Interviewer: The target is the chemotaxis protein CheX, from Synergistales.

Its sequence: MELRETVPIAVKETLAMFNLSAQDAGEMEQGSLTSANQVNVLIGLTEGLRGNLMIGLSRSLAMTIASGMMGGMEVKEMDVMARSAIGELGNLVSASAVLKMEREETIQISPPTVAIGDRMFLMISRAPSTVIQFQVGSERLAIRFALE

The starting minibinder: SENFKVYRIYDKKDKIIAIITVKDGIIIMLINGDYSFKKDDEEFAEAIEKLIEKGLSEEEAANGIVKIILKYYDGVEEEDITVTVNGKKIKIN

This is the structural model for those sequences.
């Protein structure tokens, strides 16, 4: 399976671990500047597969997931602990997605980078990236990736 | 590995100003709008692209990125900016 096929499965399975159900909400190619999400997790694919993967979440959804990862602790803001939890979400989703490709070569992923802001913008130069969108309750989640 | 670089640009409180990822000619920029950003973000993106395409050293590229940020952002002081490349702090001149 290609990453385009494994990402939706990985997202749905990973969110199910936290009692969240993701519904497909569209797919597109993205080439220019666009609004990013409030919480963004960037993962590099560094060996075996070369590229980038980004998870974009609403702040509210990110806090809900972080709470679930921290055993149900209340999360009132995206503090250091919550940012670390969302970084681990990025690890879980990306690792699951690449494992489901069933490549013979080991695929390495980079440590996650978490960026948070109320008005984040994303620009991807030169090559289109794939954007897969999900509806999670009243919130949205997007996976963006570009491969060589 | 050398063809994958993540420039993280921080303000004095470790708040992200921008993240610029470069991989085999593909540039991904995550730009924090919490700063007073001028409306011409296509010019900003083009300036970053042209800088990266020069094939500069990491130190030269990081310093160029800072100059571009200072040109397009208000309320950011050069002495408050820290840049890392793949986690390694870069000297800003």
């Amino acid at each position: 399976m290609e990453l385009r096929e494994t990402v939706p499965i990985a997202v749905k399975e990973t969110l199910a671990m936290f009692n969240l159900s993701a519904q497909d909400a569209g797919e597109m190619e993205q080439g220019s500047l666009t609004s990013a999400n409030q919480v963004n997790v960037l993962i590099g694919l560094t060996e075996g597969l070369r590229g980038n993967l980004m998870i974009g979440l609403s702040r509210s959804l990110a806090m809900t997931i972080a709470s679930g990862m921290m055993g149900g602790m209340e999360v009132k803001e995206m503090d250091v602990m919550a940012r670390s939890a969302i970084g681990e979400l990025g690890n879980l989703v990306s690792a699951s997605a690449v494992l489901k490709m069933e490549r013979e070569e080991t695929i390495q992923i980079s440590p996650p980078t978490v960026a948070i802001g109320d008005r984040m913008f994303l620009m991807i130069s030169r090559a289109p990236s794939t954007v897969i969108q999900f509806q999670v309750g009243s919130e949205r989640l997007a996976i963006r990736f570009a491969l060589e | 590995s050398e063809n994958f670089k993540v420039y993280r640009i921080y303000d004095k409180k470790d708040k992200i100003i921008a993240i610029i990822t470069v991989k085999d000619g593909i540039i991904i920029m995550l730009i924090n709008g919490d700063y007073s950003f001028k409306k011409d973000d296509e010019e900003f993106a083009e300036a970053i692209e042209k800088l990266i395409e020069k094939g500069l050293s990491e130190e030269e590229a990081a310093n160029g990125i800072v100059k571009i940020i200072l040109k397009y952002y208000d309320g950011v002081e050069e002495e408050d900016i820290t840049v890392t490349v793949n986690g390694k702090k870069i000297k800003i001149n």

Designer: Every structure and every effect on binding here is computed by a model, not measured.

Interviewer: The first step is K23R, in the binder's second strand. What happens?

Designer: Predicted affinity is essentially unchanged. Lysine sits near the target's R50, a like charge. Arginine adds hydrogen bonds to the backbone of target L45 and G51, contact with T46 and a salt bridge to E148. It is still positive beside R50, though, which may cancel those gains. The starting design remains the incumbent.

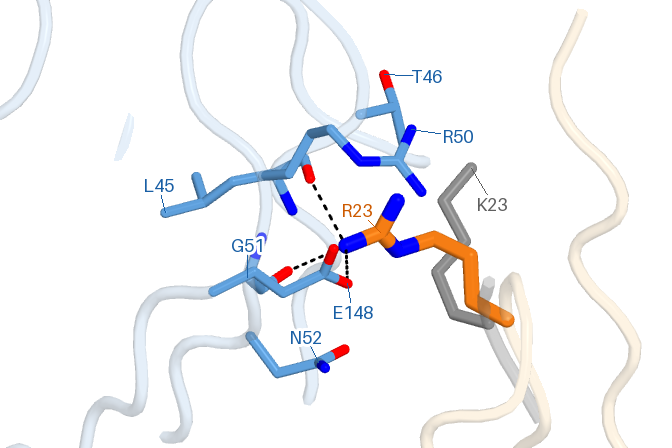
K23R near target L45, R50, G51 and E148, with the old side chain gray, the new one orange and target residues blue. Throughout, dashed lines are the polar contacts of just the one model drawn; the text follows the consensus of the predictions, so the two can differ.

Interviewer: What about F4Y, in a loop near the binder's N-terminus?

Designer: By the model, the design is about as likely to bind as before. Phenylalanine rests against target G44, T46 and S110, while tyrosine in this pose keeps only S110. The substitution is set aside.

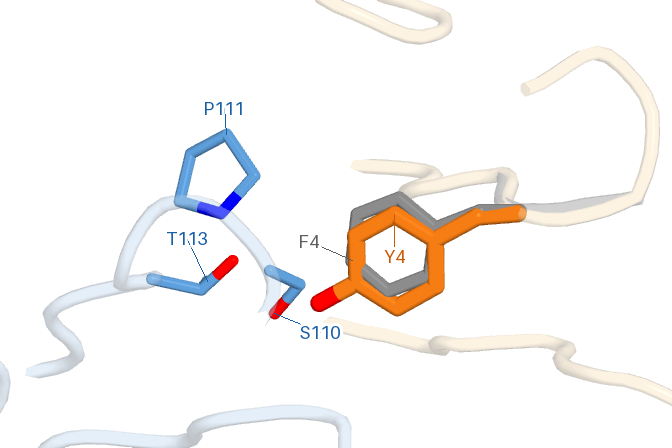
F4Y with target S110, P111 and T113.

Interviewer: And D41N, in the binder's first helix?

Designer: Predicted affinity holds steady. Aspartate and asparagine both lean on the target's L33, so the charge seems to matter little there. We keep aspartate.

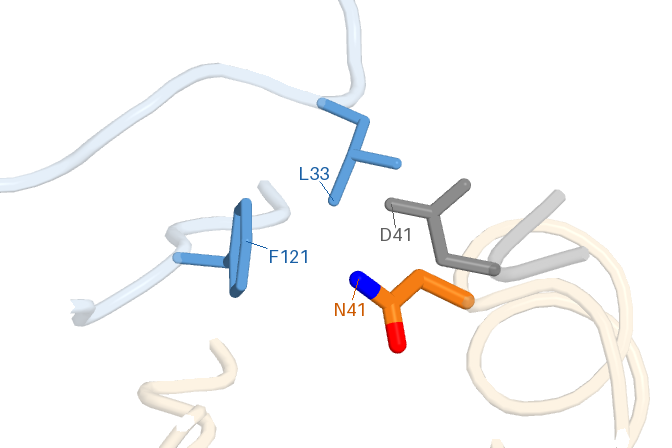
D41N with target L33 and F121.

Interviewer: What does K23Q do?

Designer: Predicted affinity increases. Like arginine, glutamine hydrogen-bonds to the backbone of target L45 and G51 and touches T46, but it brings no positive charge near R50. The comparison suggests that this site rewards a neutral side chain able to reach those backbone groups. K23Q becomes the incumbent.

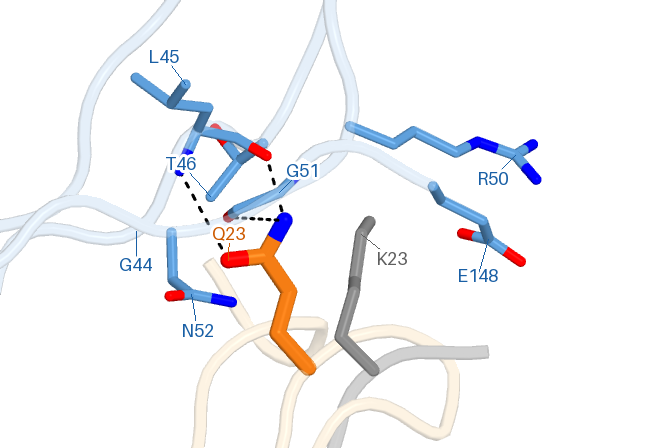
K23Q among target L45, T46, R50 and G51.

Interviewer: How does N32A fare, at the end of the binder's third strand?

Designer: There is no real change in predicted affinity. Asparagine's contact with target M120 gives way to a backbone hydrogen bond with F121, and binder D34 gains a salt bridge to target R119. It looks like an even trade, and the incumbent stays.

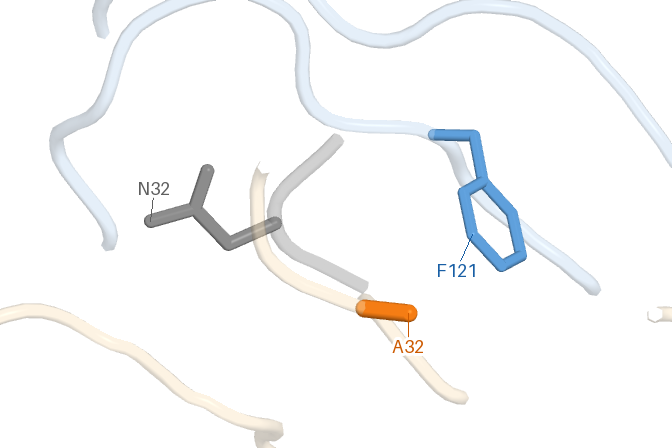
N32A beside target F121.

Interviewer: Next is D24E, in the loop leading into that strand.

Designer: The model finds it neither more nor less likely to bind. Aspartate lies near the target's negative E148, whereas the longer glutamate forms a salt bridge with R50. That sounds favorable, so the contacts don't explain the flat result. It isn't kept.

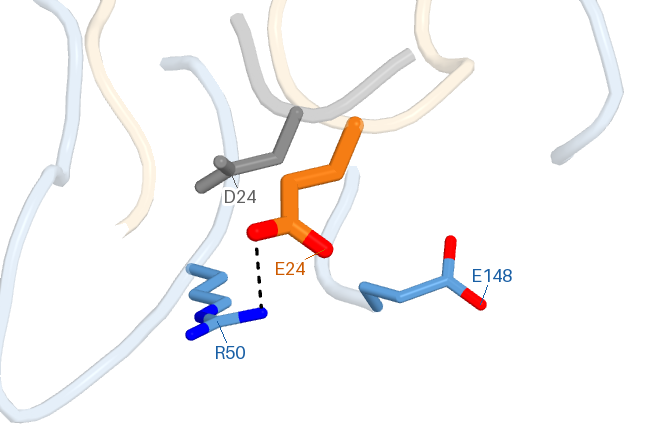
D24E with target R50 and E148.

Interviewer: And F4H?

Designer: Predicted affinity stays about level with the incumbent's. The smaller, more polar ring keeps target S110 but lets go of G44, while binder D24 comes into contact with target R50. Phenylalanine remains.

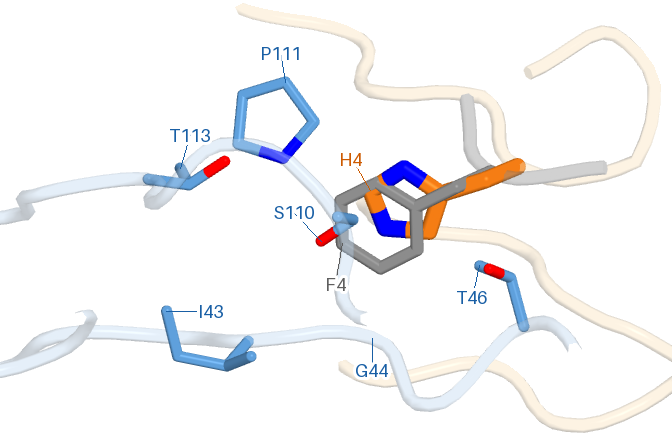
F4H near target G44, T46 and S110.

Interviewer: What comes of G33L, in the loop after the third strand?

Designer: Predicted affinity increases greatly. Glycine offers only backbone hydrogen bonds to target R119. Leucine keeps the backbone pairing and lays a side chain against R119, M120 and F121, probably covering nonpolar surface that glycine leaves bare. Elsewhere, binder I26 meets target R126, L30 reaches A115 and D34 bonds to the backbone of D118, although binder A45 leaves target M123. The incumbent is now K23Q+G33L.

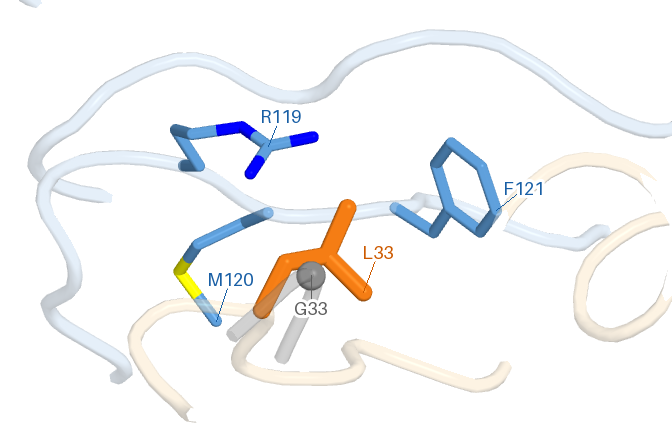
G33L with target R119, M120 and F121.

Interviewer: How about N32D on that background?

Designer: It is less likely to bind, by the model. In the incumbent, asparagine hydrogen-bonds to the backbone of target I116, while aspartate merely touches M120. Binder D24, I26 and L33 also lose contacts. Since alanine was tolerated earlier, albeit before G33L, the new negative charge may matter as much as the missing bond. Asparagine stays.

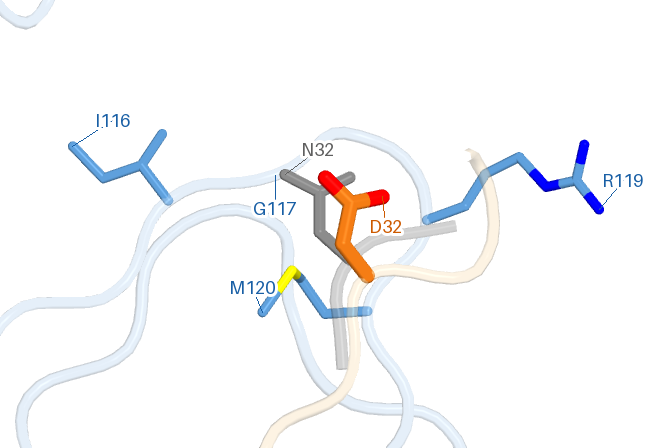
N32D near target I116 and M120.

Interviewer: What is the result for L33W?

Designer: Predicted affinity decreases sharply. Tryptophan keeps the backbone bond to target R119 and still touches R119 and F121, but loses M120. Binder D34 also comes away from target D118, and I26 from R126. With glycine and tryptophan both far behind leucine, the site appears to suit a medium-sized hydrophobic group. We keep leucine.

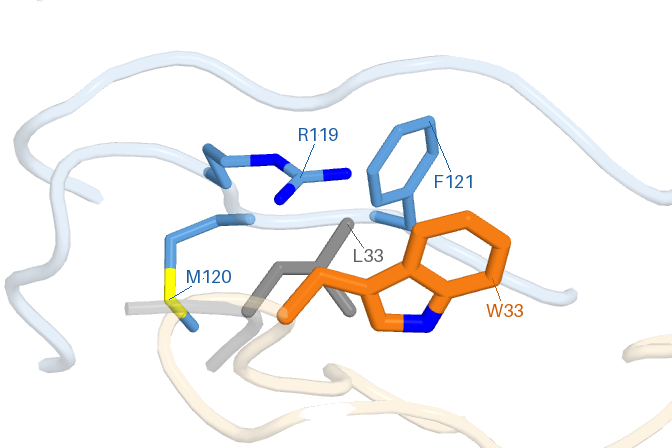
L33W with target R119, M120 and F121.

Interviewer: And I27W, within the third strand?

Designer: The model makes it much less likely to bind. Both residues hydrogen-bond through their backbone to target S125 and touch M123, and tryptophan adds contact with I124 and S125. Farther along, however, binder L33 loses target M120 and D34 loses D118. The bulky ring may shift how the strand sits, outweighing any local gain. The incumbent stands.

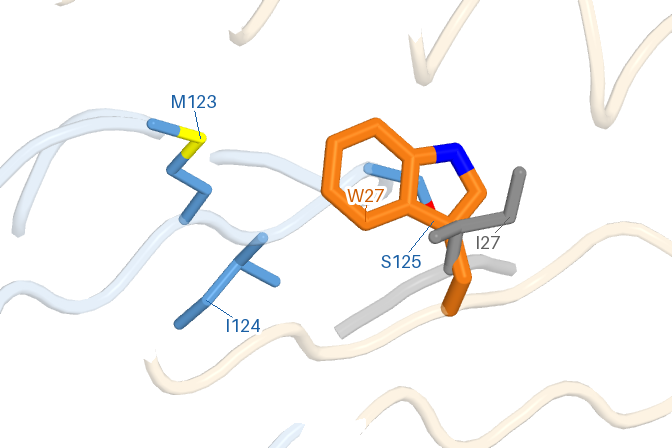
I27W along target M123, I124 and S125.

Interviewer: What does L30M do in the same strand?

Designer: Predicted affinity decreases. Leucine nestles among target N40, M54, A115 and L122, and methionine keeps all but L122. A branched side chain probably fills this mostly nonpolar patch better than a slender, flexible one, so leucine stays.

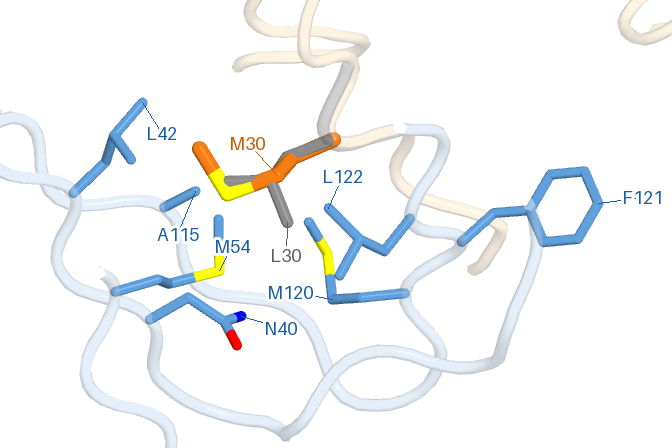
L30M among target N40, M54, A115 and L122.

Interviewer: How does F4Y fare on the current incumbent?

Designer: This time predicted affinity increases. Tyrosine now keeps phenylalanine's contacts with target G44, T46 and S110, and binder Q23 gains hydrogen bonds to target R50 and E148. Position 23 was lysine when F4Y first came up, so the benefit may depend on glutamine, though G33L has also arrived since. The incumbent becomes F4Y+K23Q+G33L.

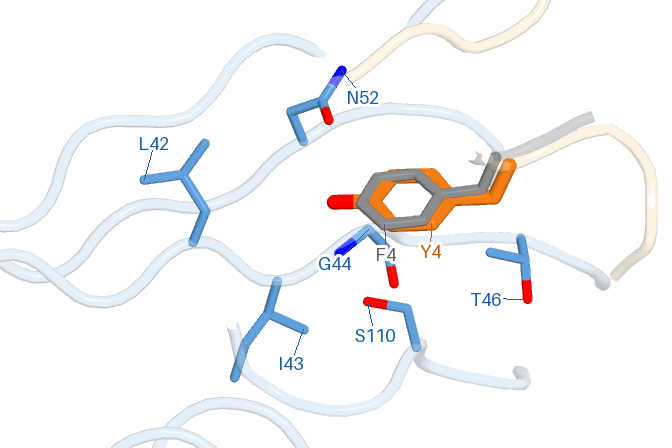
F4Y with target G44, T46 and S110.

Interviewer: What about I28T, in the third strand?

Designer: That design is less likely to bind, according to the model. Isoleucine fits against target L42, N52 and I124, which the smaller, polar threonine only grazes. Binder Q23 also loses its bonds to target R50 and E148. The spot seems to need hydrophobic bulk, and isoleucine is retained.

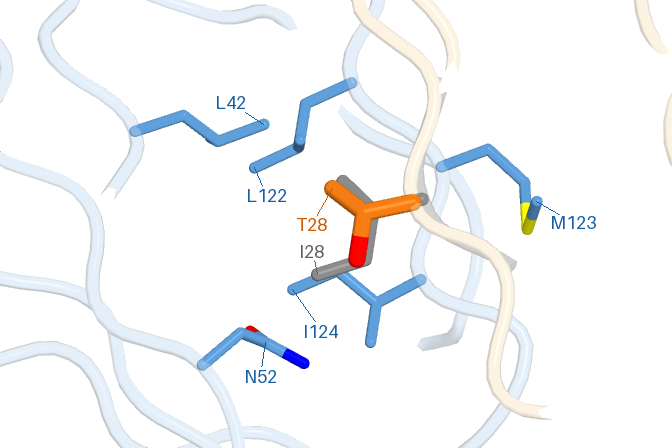
I28T facing target L42, N52 and I124.

Interviewer: And D34Q, in the loop after that strand?

Designer: There is a large decrease in predicted affinity. Aspartate hydrogen-bonds to the backbone of target D118 and R119, despite sharing D118's charge. Glutamine removes that repulsion but loses the bonds and hardly reaches R119. Binder Q23 also parts from target R50, and L30 from A115. The short carboxylate apparently anchors this loop, so it stays.

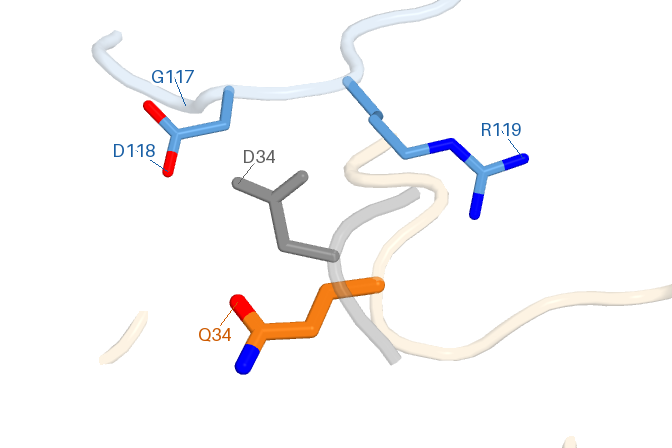
D34Q near target G117, D118 and R119.

Interviewer: What happens with S1T, at the binder's N-terminus?

Designer: Predicted affinity barely moves. Serine just brushes target T46 and threonine just brushes E47, so the position is probably too peripheral to matter. The incumbent is unchanged.

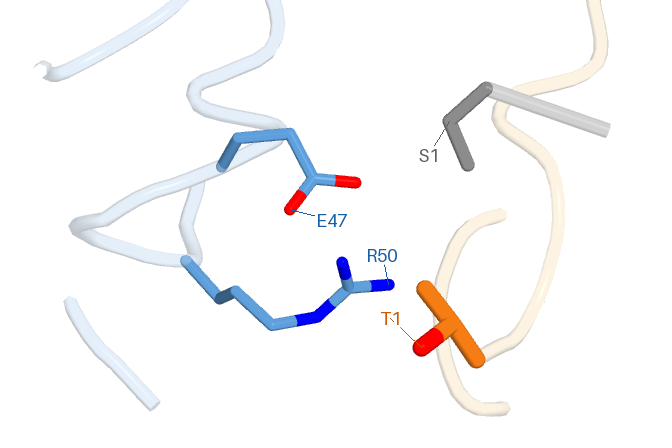
S1T near target E47 and R50.

Interviewer: And I27L?

Designer: By the model, it is less likely to bind. The backbone bonds to target S125 persist, so the local contacts don't explain it. Elsewhere, binder Y4 and R8 gain contacts, but Q23 loses target E148, I26 loses R126 and L30 loses L42. Isoleucine branches close to the backbone, which favors strands, and leucine and tryptophan both lack that feature. That may be why it stays ahead.

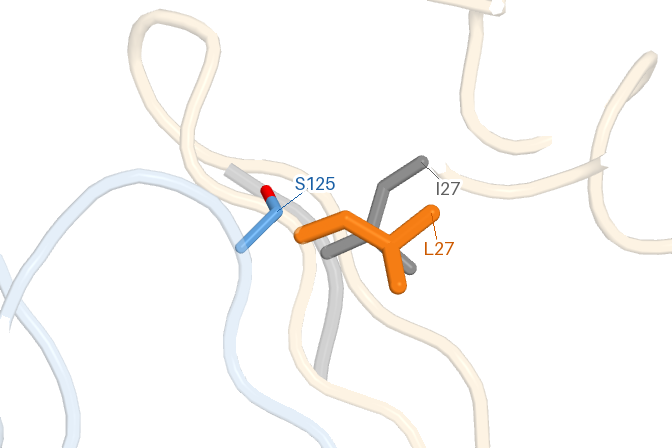
I27L beside target S125.

Interviewer: Which design comes out best overall?

Designer: F4Y+K23Q+G33L. The model rates it far more likely to bind than the starting design and is confident in its interface.

Its sequence: SENYKVYRIYDKKDKIIAIITVQDGIIIMLINLDYSFKKDDEEFAEAIEKLIEKGLSEEEAANGIVKIILKYYDGVEEEDITVTVNGKKIKIN

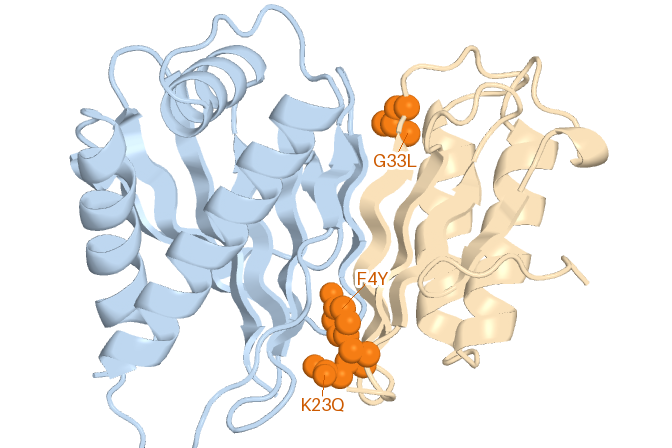
The final complex, with the target pale blue, the binder pale orange and the side chains that differ from the start as orange spheres.

Interviewer: So what does this target want from a binder?

Designer: The predictions favor a strand that pairs with the target's backbone from R119 to S125, through binder positions 27, 29, 31 and 33. Along it, they favor branched hydrophobic side chains: isoleucine at 27, isoleucine at 28 against target L42 and I124, leucine at 30 against M54, A115 and L122, and leucine at 33 over R119 and F121.

Polar groups secure the ends. Neutral glutamine at binder 23 bonds to the backbone of target L45 and G51, asparagine at 32 to that of I116, and aspartate at 34 to that of D118 and R119. With the other substitutions in place, tyrosine is preferred at binder 4, against target G44, T46 and S110.

The predictions argue against tryptophan at binder 27 or 33, glycine at 33, a small polar residue at 28, aspartate at 32, glutamine at 34 and a positive charge at 23. Even the mild swaps I27L and L30M lower predicted affinity, so side-chain shape along this strand appears to matter as much as hydrophobicity.